# Minibinder mutants against a Parcubacteria HARE-type domain

The target is an HTH HARE-type domain-containing protein from the Parcubacteria group.

Target sequence: MADHAEKVLGDRPKDQVLLSYLGTTKQIGTNPYGEYGLVSWPTIRPKGVRDKAYVVLSRSGKPMHFRAIAEAINSLQWTKKPAHHQTVHNELIKANNRFVLVGRGLYALREWGYTPGTVSQVMAEVIKKSGHSLTRQEVVQKVLEHRFVKENTILLNLQNRSIFSKDAEGKYFLA

Starting minibinder, the first template: NEFEYMKPFFEEALQSIELDIKEVLKKFKKHGPSKKDIKELKSLLKEAKDVKASKKQAKEEDQ

The predicted pose of the binder on its target:
């Protein structure tokens, strides 16, 4: 309800007056999406690129490329200084508690349940959690649940024998 | 040591892009270049340039 309250309430005159009052109080603000909240909230008054990216991704509900995130941030004009797409990319990698790189340049929110790390690290984690060796296809299938990557990327990483070993049956386990 | 944390992500991206470039070049050898394949190659080269620029910026900011 608070999200896009004007849209939900429609043309009811009493609701329009209430929305007008909420928009004038010093403690209540709106963000560029028309959502009401406390001006102390990062979703209403973001303090940096990470907060702005969070709002954009949360609104999207799905992973976005860092160039698209930068474009969305800039279209909302929170500040006069535009966010450069390379700065967005690097800040989101660093903020690994809030964001996950889930594909080539593609970011999701950590809270959506994606396993963090590089593709190689995700591969190691899926093998570790299985408790036994996995076939090549089992590794591919489990990794694709967490990543938007081509199979050839997974197969290249499986060639790293310092991380992955193969048993006599051709199944993979951690070295 | 923020750059050392970030470095594997840049390296992984560049390796993945290189695989795609090699795949497109195999198509050139087998079937000759198509307009679609040339556009894909240009896009992959631009993507690699962007990753290299991001890596450079991250390294400079850490120093």
């Amino acid at each position: 309800m608070a999200d896009h309250a004007e849209k939900v309430l429609g043309d009811r005159p009493k609701d329009q007056v209430l929305l007008s009052y909420l928009g004038t109080t010093k403690q209540i603000g709106t963000n560029p999406y028309g959502e009401y909240g406390l001006v102390s909230w990062p979703t209403i008054r973001p303090k940096g690129v990470r907060d702005k990216a969070y709002v954009v991704l949360s609104r999207s509900g799905k992973p976005m490329h860092f160039r698209a995130i930068a474009e969305a941030i800039n279209s909302l004009q929170w500040t006069k200084k535009p966010a450069h797409h390379q700065t967005v990319h690097n800040e989101l990698i660093k903020a690994n508690n809030r964001f996950v790189l889930v594909g080539r340049g593609l970011y999701a929110l950590r809270e959506w349940g994606y396993t963090p790390g590089t593709v190689s690290q995700v591969m190691a984690e899926v093998i570790k959690k299985s408790g036994h060796s996995l076939t090549r296809q089992e590794v591919v299938q489990k990794v694709l649940e967490h990543r938007f990557v081509k199979e050839n990327t997974i197969l290249l990483n499986l060639q790293n024998r310092s991380i992955f070993s193969k048993d006599a049956e051709g199944k993979y386990f951690l070295a | 040591n923020e750059f050392e944390y970030m470095k594997p992500f840049f390296e992984e991206a560049l390796q993945s892009i290189e695989l795609d470039i090699k795949e497109v070049l195999k198509k050139f050898k087998k079937h000759g270049p198509s307009k679609k394949d040339i556009k894909e190659l240009k896009s992959l080269l631009k993507e690699a340039k962007d990753v290299k620029a991001s890596k450079k910026q991250a390294k400079e900011e850490d120093q």

All structures and changes in binding described here are computed predictions, and none has been checked by experiment.

## Polar residues on the two binder helices

Glu2→Met leaves predicted binding about where it was. At the start of the binder's first helix, Glu2 lies against target Lys94 and forms a salt bridge with it. Methionine keeps the packing but gives up the charge pair, which suggests that this salt bridge contributes little.

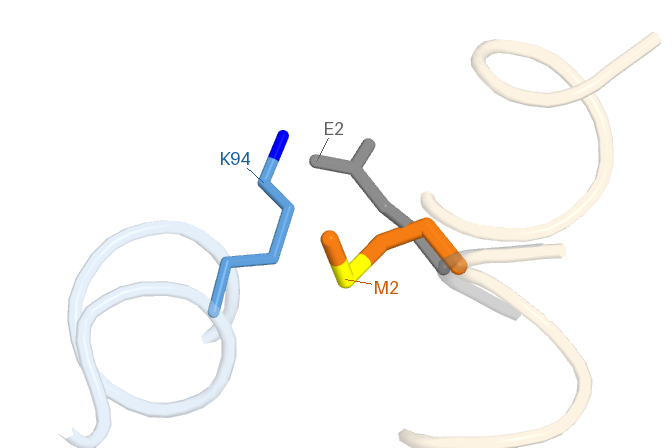
Glu2→Met beside target Lys94, with the old side chain in gray, the new one in orange and target residues in blue. Only one of the repeated predictions is pictured each time, with dashes for its possible hydrogen bonds; the text follows the consensus of the predictions, so the two can differ.

Asp50→Glu, in the second helix, is expected neither to help nor to hurt. Aspartate pairs with target Arg67, and glutamate, the same acid with an extra methylene, preserves that salt bridge. The template keeps Asp50.

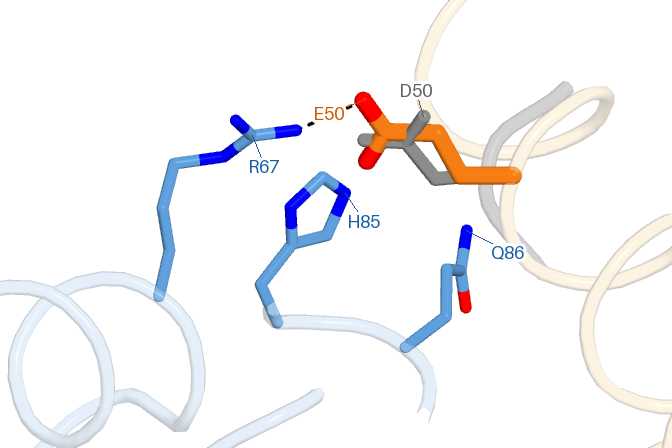
Asp50→Glu with target Arg67, His85 and Gln86.

With Lys56→Gln, the modelled interaction is essentially unchanged. Neither side chain at this second-helix position makes lasting contact with the target, so removing the positive charge costs no direct interaction.

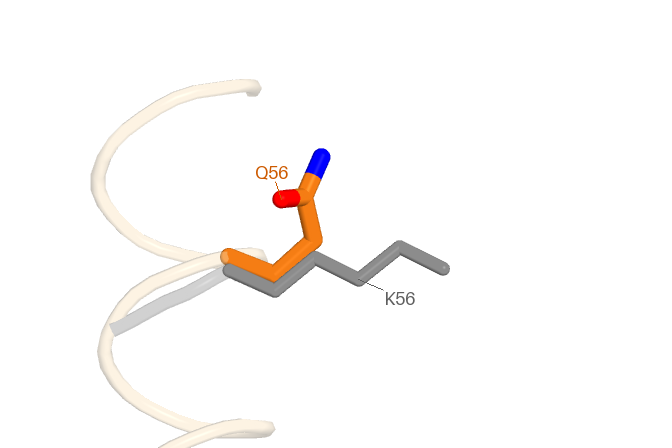
Lys56→Gln, with no target residue near enough to be drawn.

The Glu23→Ser mutant is about as likely to bind as the template, by the model. Glu23, in the first helix, only grazes target Asn152, and the shorter serine has no stable partner. Binder Glu12 also loses its hydrogen bond to the backbone of target Ser120, with no evident penalty. The starting design remains the template.

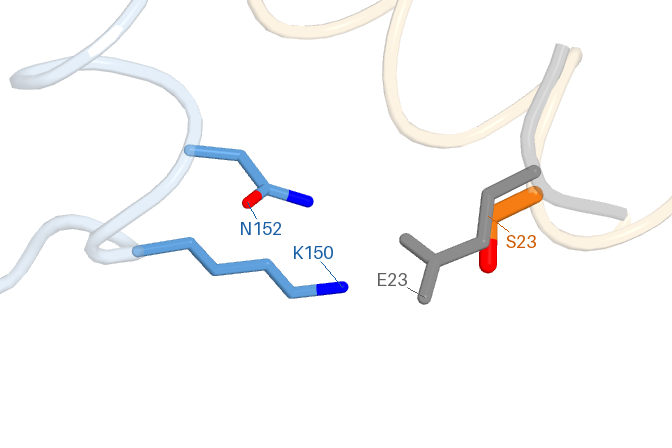
Glu23→Ser with target Lys150 and Asn152.

## The His89 region and surrounding positions

Ala13→Met is predicted to strengthen binding. The small alanine in the first helix hardly reaches target Arg104, whereas methionine packs against His89, Leu101 and Arg104 of the target. A long, flexible, nonpolar side chain suits a site formed by a ring, a leucine and the stem of an arginine, and it probably fills space that alanine leaves empty.

Elsewhere on the binder, Ser16 now rests against target Arg104 and Ser54 gains a hydrogen bond to target His89, while Glu12 loses its bond to the target's Ser120 backbone. This mutant becomes the template.

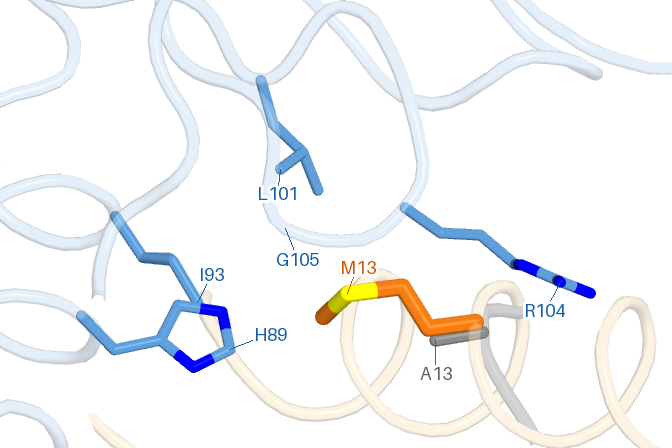
Ala13→Met among target His89, Ile93, Leu101, Arg104 and Gly105.

On the template carrying Met13, Asp50→Glu is expected to hurt. The salt bridge to target Arg67 persists, and a backbone hydrogen bond to target Gln86 appears. In the other helix, however, binder Ser16 loses its packing against target Arg104 and its hydrogen bond to target Thr153, and binder Asp20 no longer lies against target Lys150. Since the same mutation was neutral earlier, its cost seems to depend on how the rest of the binder sits. Asp50 stays.

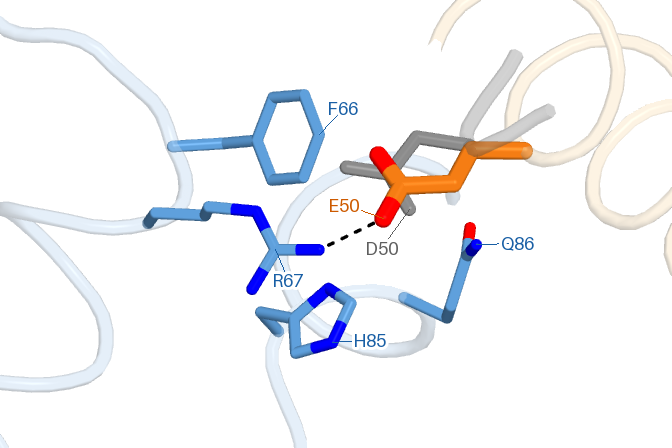
Asp50→Glu with target Phe66, Arg67, His85 and Gln86.

The modelled interaction gets weaker with Ala58→Ser, which is not retained. Both residues at this second-helix position only brush target Asn90, so the hydroxyl finds no new partner, and binder Ser54 loses its hydrogen bond to target His89. Serine is slightly larger than alanine and less favorable in a helix, and either property could disturb the local fit.

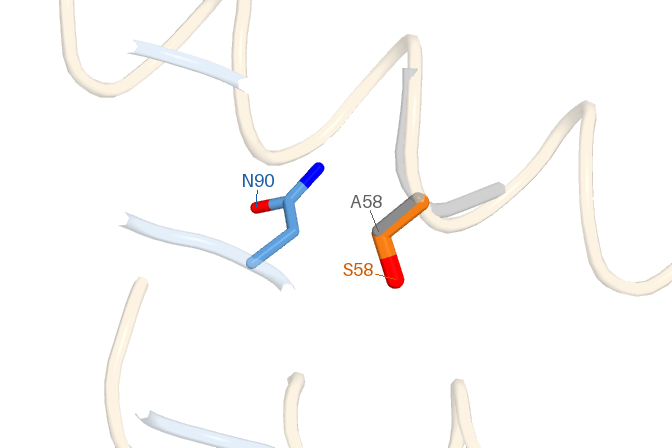
Ala58→Ser beside target Asn90.

His31→Asn makes no appreciable difference to predicted binding and is not carried forward. This first-helix position has no persistent contact with the target as either a ring or an amide.

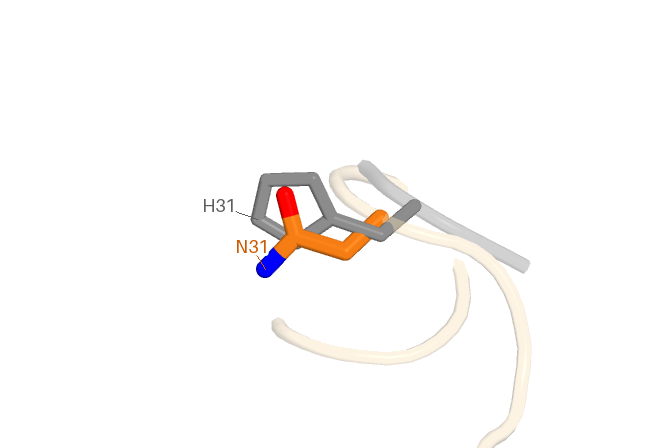
His31→Asn, with no target residue close enough to be shown.

Lys49→Arg is likewise expected to be neutral, and the template keeps lysine. The mutation conserves a positive charge in the second helix, where neither side chain engages the target in a stable way.

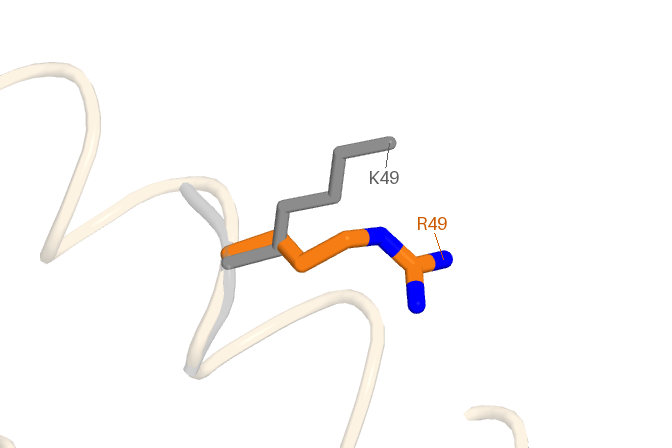
Lys49→Arg, with no target residue within drawing range.

## Contacts near Ile93 and Arg104

Repeated on the Met13 template, Glu2→Met again has little effect on predicted binding. Here Glu2 only packs against target Lys94, and methionine does the same. The hydrogen bond from binder Ser16 to target Thr153 disappears without apparent cost. Both tests suggest that position 2 needs no charge, although the template retains glutamate.

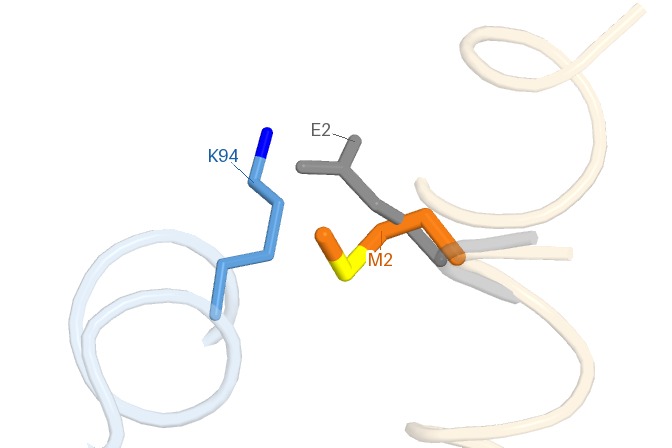
Glu2→Met next to target Lys94.

By the model, Tyr5→Phe leaves the design no more or less likely to bind. Tyr5, in the first helix, lies against target Ile93 and Asn96 and hydrogen-bonds to the latter. Phenylalanine keeps the packing without the hydroxyl, so the ring appears to be the useful part. Tyr5 remains in place.

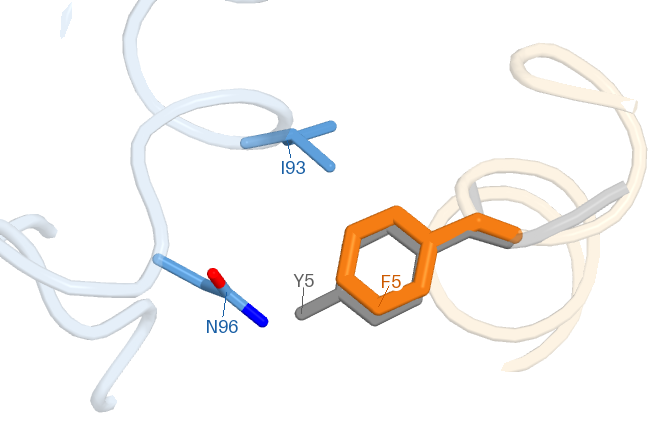
Tyr5→Phe with target Ile93 and Asn96.

Asp20→Glu is predicted to weaken binding and is set aside. Asp20, in the first helix, forms salt bridges with target Arg104 and Lys150 and packs against the lysine. Glutamate retains all of this, and only the packing of binder Ser16 against target Arg104 is lost. The shorter acid may fit its basic partners with less strain, but the contacts give no clear explanation.

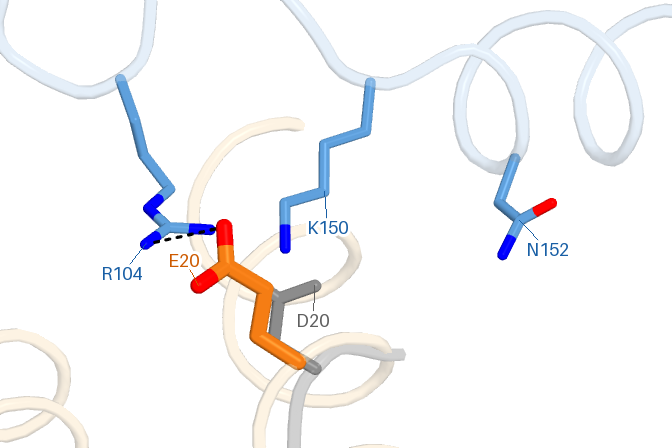
Asp20→Glu with target Arg104, Lys150 and Asn152.

The modelled interaction holds steady with Ser16→Ala. In the first helix, the serine hydroxyl hydrogen-bonds to target Arg104 and Thr153. Alanine loses those bonds but keeps the backbone hydrogen bond to Arg104 and the packing against it. The hydroxyl thus looks dispensable, perhaps because its bonds only repay the cost of displacing water. The template is unchanged.

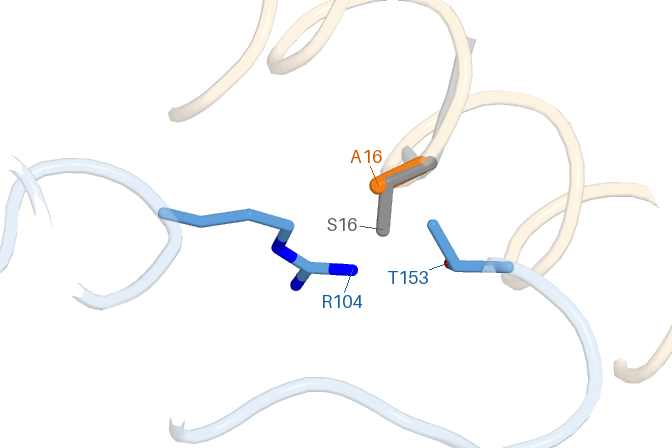
Ala replacing Ser16 beside target Arg104 and Thr153.

Ala58→Met is expected to hurt severely, so Ala58 is kept. In place of alanine's slight contact with target Asn90, methionine reaches target Lys94, and binder Glu47 gains packing against target Arg104. Meanwhile binder Tyr5 loses its packing on target Ile93 and its hydrogen bond to target Asn96, and binder Met6 parts from target Asn90. The larger side chain probably crowds the start of the first helix out of position. Together with the serine result, this suggests a site with little tolerance for anything beyond alanine.

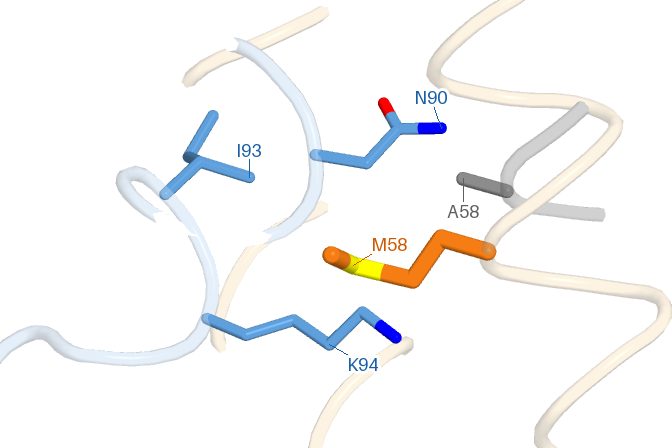
Ala58→Met with target Asn90, Ile93 and Lys94.

Met6→Ile makes the design less likely to bind, by the model, and is not adopted. From the first helix, Met6 spans target Asn90, Ile93 and Lys94, whereas isoleucine misses Asn90. Binder Tyr5 also loses contact with target Ile93, and binder Ser54 loses its hydrogen bond to target His89. Both side chains are hydrophobic, so shape is the likely cause: isoleucine branches close to the backbone and lacks methionine's reach.

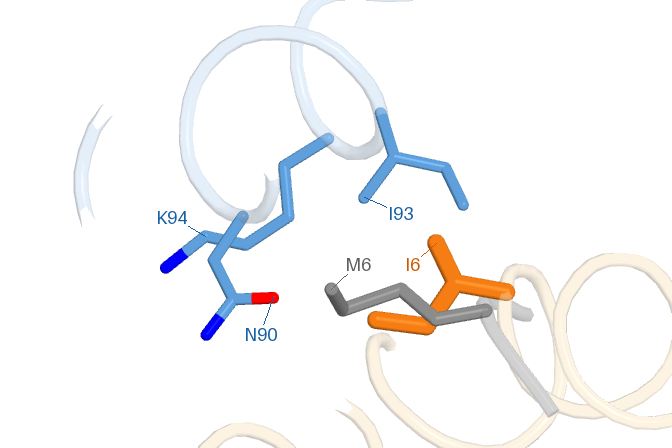
Met6→Ile with target Asn90, Ile93 and Lys94.

## The Val119 region and the helix faces

Glu12→Leu is predicted to weaken binding sharply, and the template keeps glutamate. In the first helix, Glu12 lies against target Thr118 and Val119 and hydrogen-bonds to the backbone of Val119. The mutant has no reliable modelled placement, so its contacts cannot be described. Leucine cannot accept a hydrogen bond, and it may leave the target's backbone NH covered but without a partner.

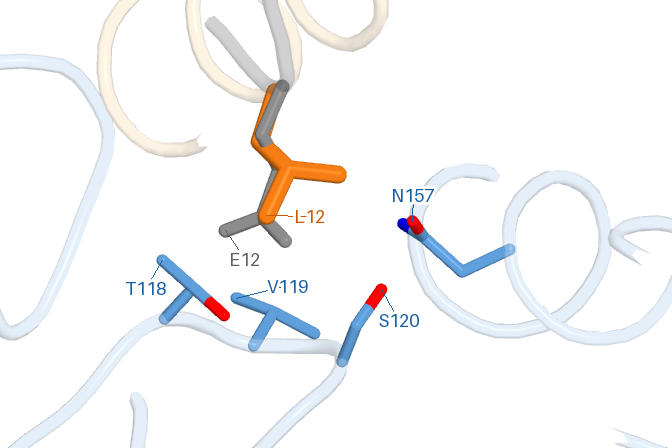
Glu12→Leu with target Thr118, Val119, Ser120 and Asn157.

With Lys55→Met, the modelled interaction gets stronger, and this mutant becomes the template. Neither residue at this second-helix position holds a steady contact with the target, so the contacts do not account for the gain. An indirect effect on the binder's own packing or charge is possible.

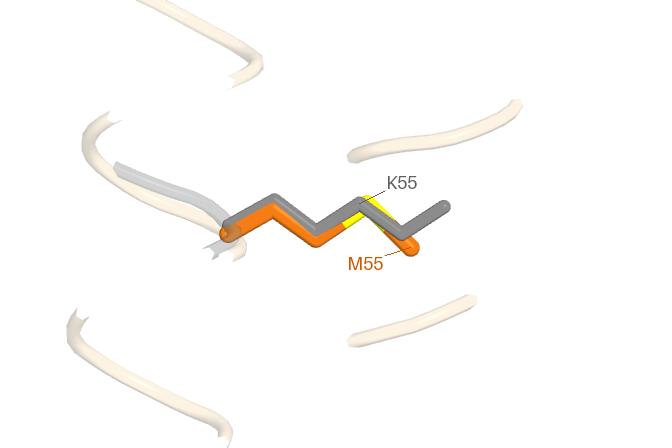
Lys55→Met, with no target residue near enough to appear.

On the template carrying Met13 and Met55, Ser16→Gly is expected to leave binding much the same and is not taken forward. Glycine loses the side-chain hydrogen bonds to target Arg104 and Thr153, as well as the packing against Arg104, but keeps the backbone bond to that arginine. Binder Gln15 gains a hydrogen bond to target Asn157, which may compensate. As with alanine, the serine side chain seems to matter little, so the loss of its contacts is unlikely on its own to explain the glutamate results at positions 20 and 50.

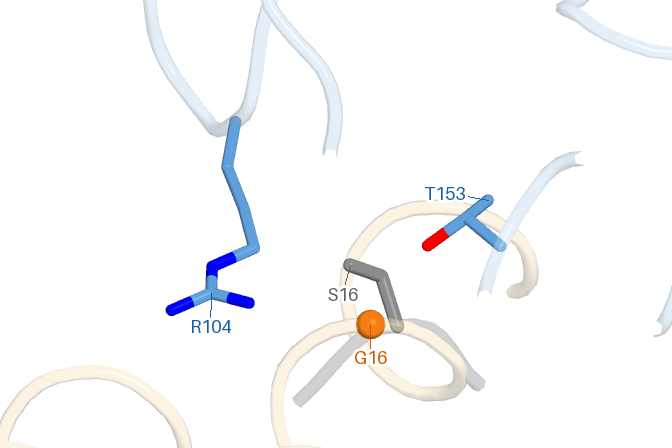
Ser16→Gly with target Arg104 and Thr153.

The Glu47→Leu mutant is far less likely to bind, by the model, and the template stands. Glu47 reaches from the second helix to pack against target Arg104 and form a salt bridge with it. With leucine, no dependable arrangement of the complex emerges. Binder Asp20 and Glu47 both pair with this arginine, and replacing one acid with a hydrocarbon probably leaves its charge poorly compensated.

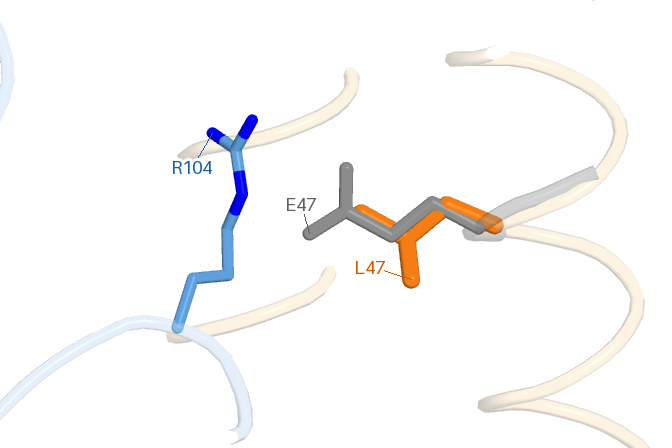
Glu47→Leu beside target Arg104, with the mutant laid onto the template's pose.

## The resulting design and the target's preferences

The best design overall is Ala13→Met + Lys55→Met, which is predicted to bind far more strongly than the starting minibinder and has a confidently modelled interface.

Final sequence: NEFEYMKPFFEEMLQSIELDIKEVLKKFKKHGPSKKDIKELKSLLKEAKDVKASMKQAKEEDQ

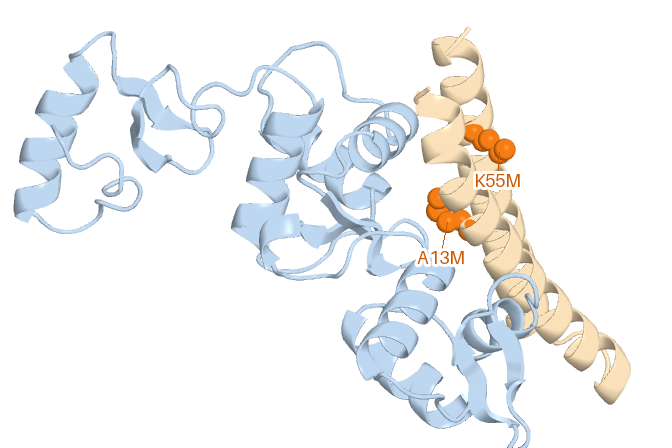
The whole final complex, with the target in pale blue, the binder in pale orange and the side chains that differ from the start as orange spheres.

The predictions favor a binder that combines nonpolar packing with well-placed acids. Binder position 13 benefits from a long, flexible side chain against target His89, Leu101 and Arg104. Around target Ile93, the model favors methionine at binder position 6 and accepts either tyrosine or phenylalanine at 5. Binder Phe9 and Phe10 also cover this patch, though neither was varied. Methionine is preferred to lysine at 55, for reasons the contacts do not reveal.

Among the polar contacts, the predictions depend most on binder Glu12 at the target's Val119 backbone and binder Glu47 at target Arg104. Aspartate is favored at binder position 20, facing target Arg104 and Lys150, and is the safer choice at 50, facing target Arg67. The charge at binder position 2 and the hydroxyls at 5 and 16 appear optional, and positions 23, 31, 49 and 56 tolerate the mutations tried. The changes to avoid, by the model, are leucine at 12 or 47, a longer acid at 20 or 50, isoleucine at 6, and serine or especially methionine in place of Ala58.